# A minibinder on a helix-and-loop surface of glutathione S-transferase 1

A proline in a loop between helices marks this site on glutathione S-transferase 1 from Chromadorea. Beside it lies a patch of phenylalanines and valines bordered by charged side chains, and a 73-residue minibinder lays its strands and loops across both. Every structure and binding outcome here is computed, and none has been measured.

Target sequence: MSAVPRWKLTYFNSRGRAETIRLLFAQADVPYEDIRIDRTQWSALKEKTPFGQLPILEVDGKVLAQSRAIEKYLAKTFGLNGKTDWESAKIDELIQSMEDLHNKLSPWFTEQDGVKKVEIFTRLFEEEITPFLKRCEQFLIKNGTGYFVGDQLTLADLALYDILSYFDEKLMPGHLHKYPKLAEFIEQVGNLPNIKAWVQMRPKTGH

Starting binder, the first running best: MIVLFKRNLETKKYELVENPGLSEEEIKEILKELSKKTKDPFAPGYIKKNFLVLALYDEETGKFKKVKYKLKN

A model of the two together, with the target as the first chain:
């Protein structure tokens, strides 16, 4: 067998848009360089990136940008992109839905005034997050396999684990107890040996 | 400034995750009052002037409501 491809992921020292990618590497047990840069390093690097944004993935000297594209590429490479074209499309559907939610949460992340930040959060929680959690729990119940798509672990599960565990740790600690199937799902994915090892070993960051 | 209280699910007691400058006595009083008003595991809030304002989740309505605590000084 030839040598394992050289993989290098570059992002900030945070979970953010890189963490699902890191979970893909961890689950596949594929070694990679997890490069975490600060703002000074980013200032020097930004114009050299394809779109002036992070993350980027370097694969044997080639560069791929856009977090969702990187996730899809790795999921396909590691066998985490579903068993059929239909399952791959359903994974894409869920990923796009999560991107929609992320965009709606953006005003909260960027707000600096504490009063406005809490007001924005409570509105988003009521109008966007709660419906999202209800839908996700219904998707798990309807699929009936313990996974979001099909009968095996996929990118959809790792991405949903990433955002749901963030909610449970940071944004709304302990609130997921109201959604028993989501709480069970987070525990099951978090206890996969490779995921558990990564979560225990990864740098502790505020986001 | 944002303050966050969370409930430890094993002990059933609230903990201050981020302290925006409250005294230990104020924290103890607020934790006691919070346990009386909600069983939800988190309560985001802020300090403005001499008030702590917390957003408490009401399971029956599915909405947050504000509760104010007057701070000493």
């Amino acid at each position: 067998m030839s040598a394992v491809p050289r993989w290098k992921l570059t992002y900030f020292n945070s979970r953010g848009r890189a963490e699902t990618i890191r979970l893909l590497f961890a689950q596949a047990d594929v070694p990679y360089e997890d490069i975490r840069i600060d703002r000074t390093q980013w200032s020097a690097l930004k114009e050299k990136t394809p779109f002036g944004q992070l993350p980027i993935l370097e694969v044997d000297g080639k560069v791929l940008a856009q977090s969702r594209a990187i996730e899809k590429y790795l999921a396909k490479t590691f066998g985490l992109n579903g068993k059929t074209d239909w399952e791959s499309a359903k994974i894409d559907e869920l990923i796009q839905s999560m991107e929609d939610l992320h965009n709606k949460l953006s005003p909260w992340f960027t707000e600096q005034d504490g009063v406005k930040k809490v007001e924005i959060f409570t509105r988003l929680f009521e109008e966007e997050i709660t419906p999202f959690l209800k839908r996700c729990e219904q998707f798990l119940i309807k699929n009936g396999t313990g996974y979001f798509v099909g009968d095996q672990l996929t990118l959809a599960d790792l991405a949903l684990y990433d955002i749901l565990s963030y909610f449970d740790e940071k944004l709304m600690p302990g609130h997921l107890h109201k959604y028993p199937k989501l709480a069970e799902f987070i525990e099951q994915v978090g206890n996969l040996p490779n995921i558990k090892a990564w979560v225990q070993m990864r740098p502790k960051t505020g986001h | 400034m944002i303050v966050l209280f969370k409930r430890n699910l094993e002990t059933k007691k609230y903990e201050l995750v981020e302290n925006p400058g409250l005294s230990e006595e104020e924290i103890k009083e607020i934790l006691k009052e919070l346990s009386k008003k909600t069983k939800d595991p988190f309560a985001p809030g802020y300090i403005k002037k001499n008030f702590l304002v917390l957003a408490l989740y009401d399971e029956e309505t599915g909405k947050f409501k504000k509760v104010k605590y007057k701070l000493k000084n």

## p.Phe64Tyr

Binder Phe64, on strand 5, lies against target Thr122, Phe125 and Glu126, with a backbone hydrogen bond to the last. Next to the running best, the p.Phe64Tyr variant is predicted to bind the target worse. It has no reliable placement, so we can only suspect that the added hydroxyl suits this partly nonpolar spot poorly. Phenylalanine stays.

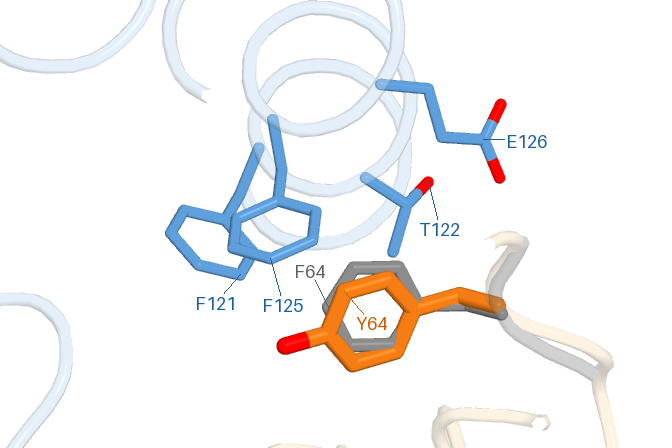
The p.Phe64Tyr substitution, with the old side chain gray, the new one orange, and target Phe121, Thr122, Phe125 and Glu126 blue. The close-ups each come from a single predicted structure, whose polar contacts are dashed; the discussion ignores those that don't recur across predictions.

## p.Ile2Trp + p.Pro41Leu + p.Phe64Tyr

The same tyrosine now comes with two loop substitutions. Binder Ile2 touches target Lys117 and Val118, while binder Pro41 rests on target Gly174, His175 and His177. It would seem that the trio leaves predicted affinity lower. The model settles on no clear complex, and the variant is dropped. Since p.Phe64Tyr is unfavorable alone, we cannot judge the other two.

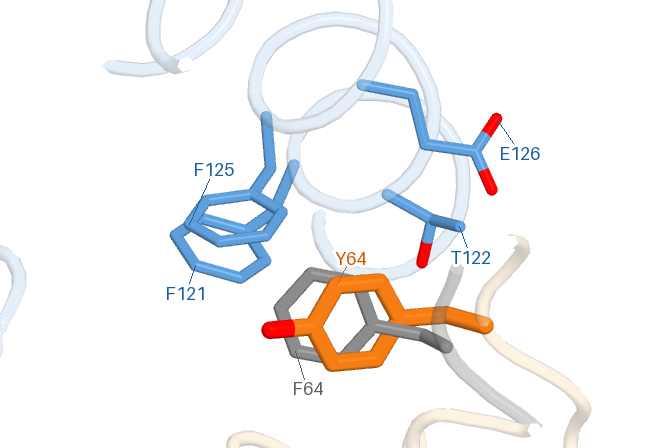
The p.Phe64Tyr substitution in this variant, with target Phe121, Thr122, Phe125 and Glu126.

## p.Lys66Ala

Binder Lys66, on strand 5, forms a salt bridge with target Glu119. In the model, the p.Lys66Ala variant looks like a far worse binder than the running best. It finds no convincing docking, and lysine stays. The lost charge pair may matter in this background, though alanine's weak preference for strands could also contribute.

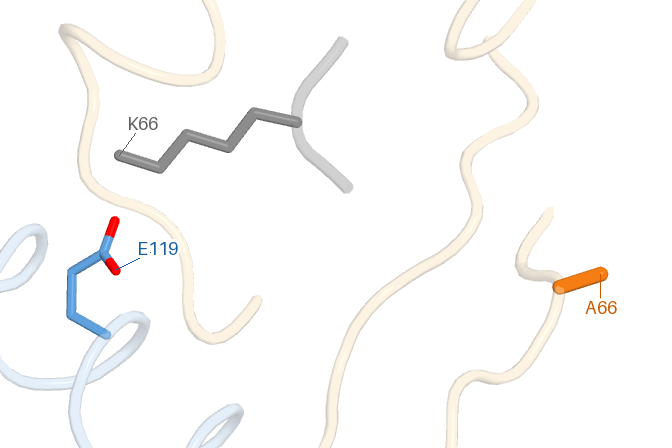
The p.Lys66Ala variant laid onto the earlier design's pose, with target Glu119.

## p.Met1Arg + p.Phe42Ile + p.Tyr46Phe

Binder Met1 only grazes target Gly114. On binder strand 3, Phe42 nestles among target Phe121, Phe125, Met172, Pro173 and His175, and Tyr46 covers target Val115 and Val118. The short version for this combination: much worse predicted binding. No trustworthy complex emerges, and the starting design stands. I suspect the loss of the well-surrounded Phe42 ring, but that substitution is not isolated.

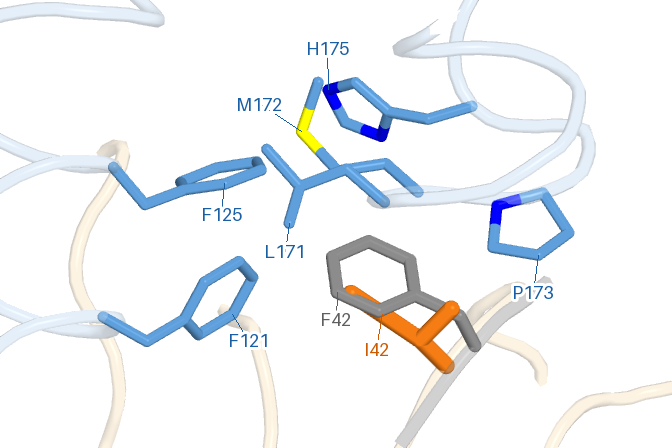
The p.Phe42Ile substitution among target Phe121, Phe125, Leu171, Met172, Pro173 and His175.

## p.Ile2Val + p.Pro44Lys + p.Glu59Asp

In the binder, Ile2 meets target Lys117 and Val118, Pro44 on strand 3 touches target Phe121, and loop residue Glu59 both leans on and ion-pairs with target Lys178. With these substitutions, the modelled association seems to improve greatly, and the variant becomes the running best.

Val2 keeps the old contacts and adds target Trp108. Lys44 runs along target Trp108, Phe121 and Leu171 and hydrogen-bonds to the Leu171 backbone. Asp59 retains the salt bridge, and binder Phe64 now reaches target Phe121. Lysine plausibly suits its position by offering a nonpolar stem with a polar tip, and removing proline may help the strand, but the credit belongs to the set.

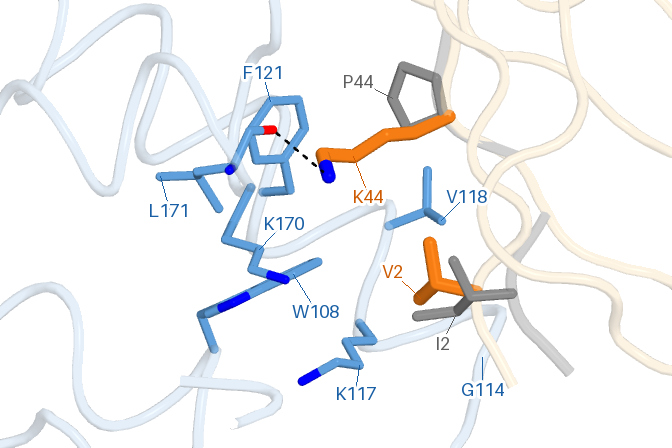
The p.Ile2Val and p.Pro44Lys substitutions, with target residues including Trp108, Lys117, Val118, Phe121 and Leu171.

## p.Val2Lys

Binder Val2 now sits against target Trp108, Lys117 and Val118. Introduced into this binder, p.Val2Lys is a major setback for predicted binding. Lys2 makes no lasting contact, and the interface shifts: binder Val3 replaces Leu4 on target Pro173, and binder Lys44 loses target Trp108. A positive charge probably fits badly on a hydrophobic patch beside target Lys117. Valine stays.

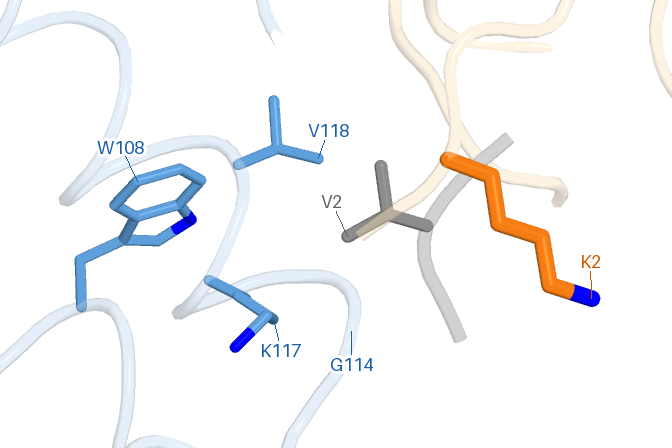
The p.Val2Lys substitution, with target Trp108, Gly114, Lys117 and Val118.

## p.Gly45Met

Binder Gly45, on strand 3, just brushes target Val118. Next to the running best, the p.Gly45Met variant is predicted to bind far worse. Its position on the target is uncertain, but a side chain here may keep the strand from approaching the helix. Glycine is retained.

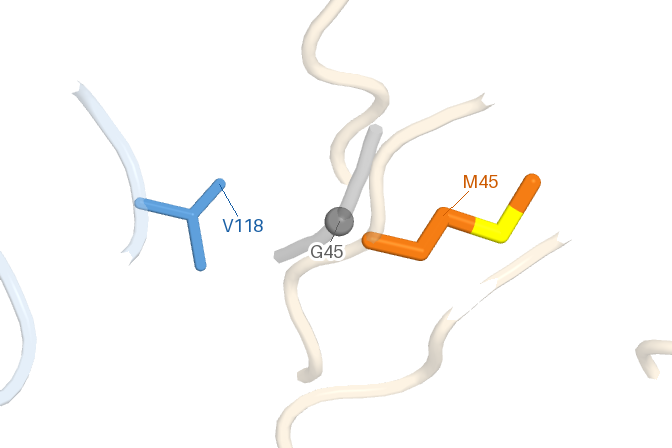
The p.Gly45Met substitution beside target Val118.

## p.Leu4Gln

Binder Leu4, on strand 1, rests on target Pro173. It would seem that p.Leu4Gln leaves computed affinity higher. Gln4 still touches the proline and adds a hydrogen bond to the backbone of target Lys170. Its amide likely satisfies a backbone group that leucine cannot, and this variant becomes the running best.

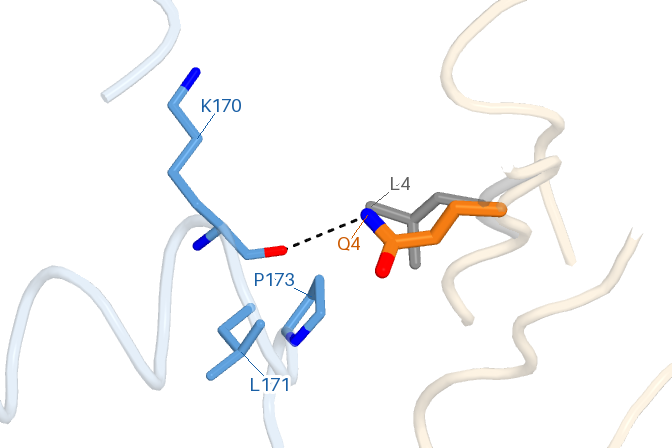
The p.Leu4Gln substitution, with target Lys170, Leu171 and Pro173.

## p.Tyr69Phe

Binder Tyr69, on strand 5, has no persistent contact with the target. The p.Tyr69Phe variant looks, by prediction, like neither a better nor a worse binder than the running best. Phe69 is equally uninvolved, so the hydroxyl presumably matters little to the interface. The substitution is not carried forward.

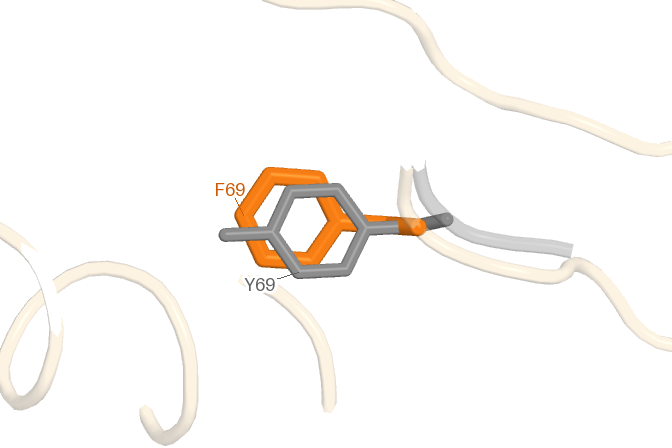
The p.Tyr69Phe substitution, with no target residue near enough to draw.

## p.Lys63Tyr

Binder Lys63, also on strand 5, lies against target Glu126. The short version for p.Lys63Tyr: worse binding is expected. Tyr63 touches the same glutamate, so the contacts alone do not explain the result. Losing a positive charge near an acid is one possibility, and lysine stays.

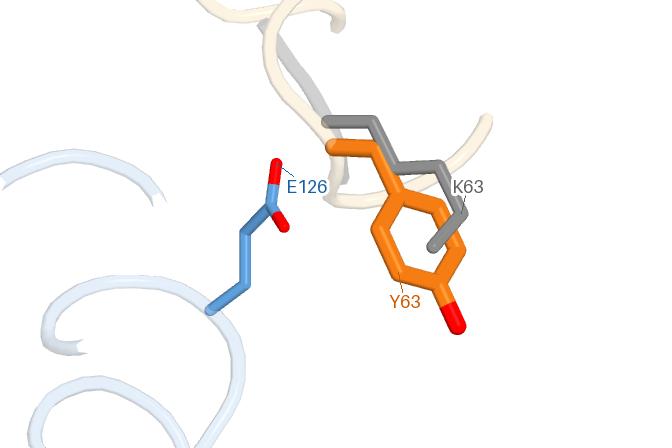
The p.Lys63Tyr substitution beside target Glu126.

## p.Lys44Leu

Binder Lys44 spans target Trp108, Phe121 and Leu171, donating a hydrogen bond to the Leu171 backbone. With p.Lys44Leu, the modelled association seems to deteriorate. Leu44 meets target Trp108, Val118 and Phe121 but lacks that bond, while binder Val2 loses target Trp108 and Val118. Hydrophobic contact alone apparently cannot replace lysine's reach and polar tip, so lysine remains.

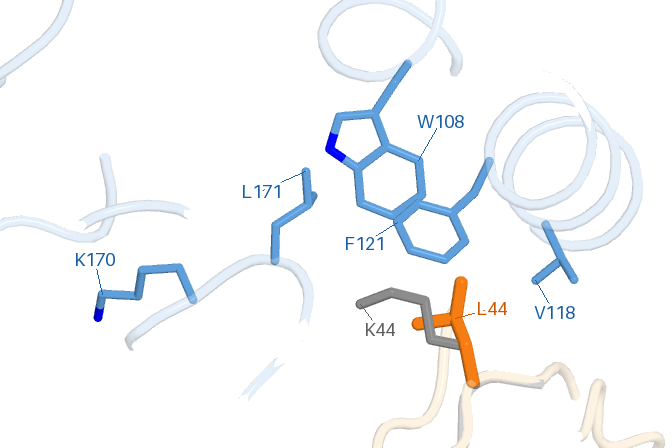
The p.Lys44Leu substitution, with target Trp108, Val118, Phe121, Lys170 and Leu171.

## p.Tyr46Phe

In the running best, Tyr46 covers target Gly114, Val115 and Val118. Introduced on its own, p.Tyr46Phe is a setback for predicted binding. Phe46 covers the same residues, leaving no obvious structural cause. The hydroxyl may suit a partly solvated edge, and tyrosine is kept.

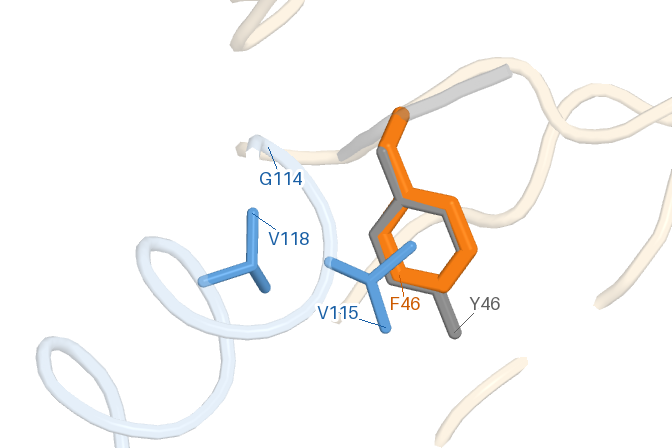
The p.Tyr46Phe substitution, with target Gly114, Val115 and Val118.

## p.Asp40Glu

Binder Asp40 makes a salt bridge from its loop to target Lys178. Next to the running best, the p.Asp40Glu variant is predicted to bind better, and it takes over that role. Glu40 has the same partner, so no new contact explains the gain. The extra methylene may let the charges meet with less strain.

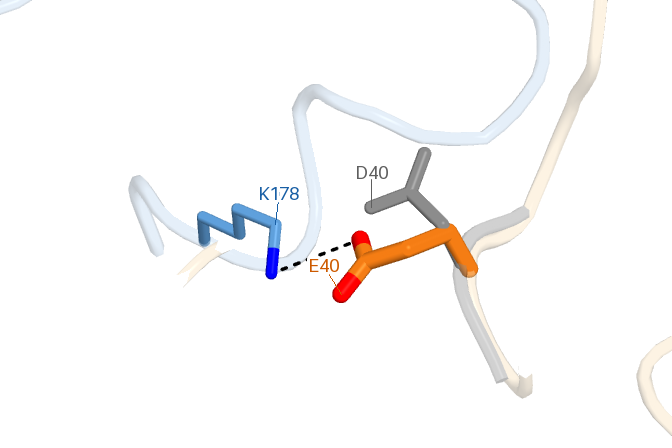
The p.Asp40Glu substitution beside target Lys178.

## p.Lys66Asn

Binder Lys66 still pairs with target Glu119. It would seem that p.Lys66Asn leaves predicted affinity about where it was. Asn66 holds no stable contact, which suggests that the salt bridge is dispensable in this background. The running best keeps lysine.

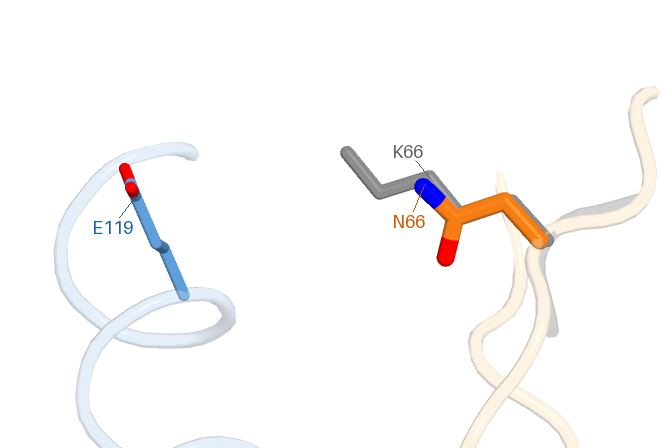
The p.Lys66Asn substitution, with target Glu119.

## p.Lys66Ser

Serine is a still shorter replacement for binder Lys66, the partner of target Glu119. In the model, the p.Lys66Ser variant looks like neither a better nor a worse binder, and it is not adopted. Ser66 also gives up the bridge. Alanine's earlier cost may therefore reflect a more fragile starting interface or something particular to alanine, and these variants cannot separate the two.

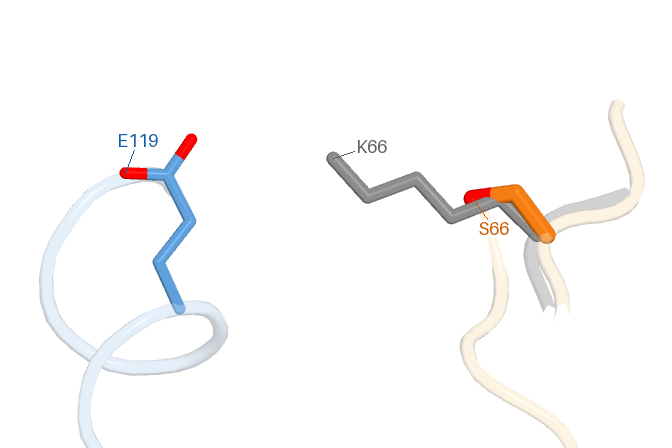
The p.Lys66Ser substitution, with target Glu119.

## p.Lys44Leu with Glu40 present

Leucine again replaces binder Lys44, which contacts target Trp108, Phe121 and Leu171. The short version for p.Lys44Leu here: worse predicted binding. Leu44 touches only target Val118 and Phe121, and binder Val2, Gln4 and Pro41 lose their packing against target Trp108, Pro173 and His177, respectively. Lysine stays, and its hydrogen bond to the target backbone may help seat the wider interface.

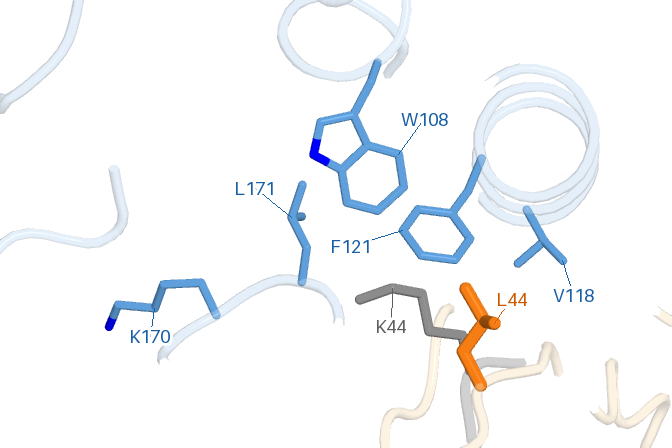
The p.Lys44Leu substitution in this variant, with target Trp108, Val118, Phe121, Lys170 and Leu171.

## p.Ile2Val + p.Leu4Gln + p.Asp40Glu + p.Pro44Lys + p.Glu59Asp

The overall best design carries these five substitutions. It is predicted to bind far better than the start, with a confidently modelled interface.

Final binder: MVVQFKRNLETKKYELVENPGLSEEEIKEILKELSKKTKEPFAKGYIKKNFLVLALYDDETGKFKKVKYKLKN

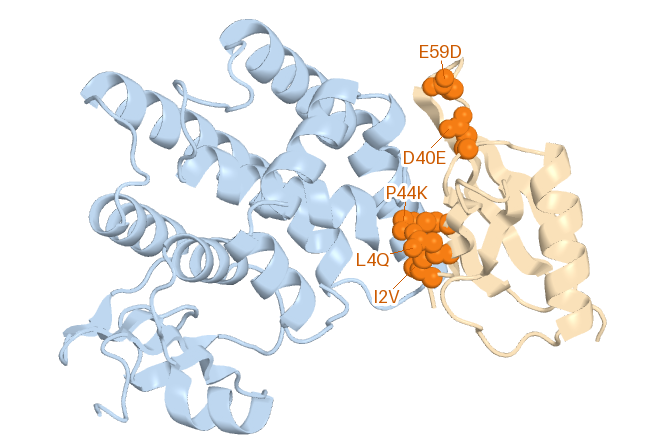
The whole final complex, with the target pale blue, the binder pale orange, and side chains that differ from the start as orange spheres.

## What this target wants

The predictions favor an aromatic center, with binder Phe42 and Phe64 on target Phe121 and Phe125, flanked by Tyr46 and a small hydrophobic residue at binder position 2 around target Val118. They also favor side chains that both pack and hydrogen-bond to the target backbone, as binder Gln4 and Lys44 do at target Lys170 and Leu171. At the rim, the preferred design offers Glu40 and Asp59 to target Lys178, and Lys63 to target Glu126.

Once the rest is well seated, binder position 66 tolerates asparagine or serine, and position 69 tolerates phenylalanine. The predictions argue against lysine at binder position 2, leucine at 44, bulk at 45, removing the hydroxyl at 46, and tyrosine at 63 or 64.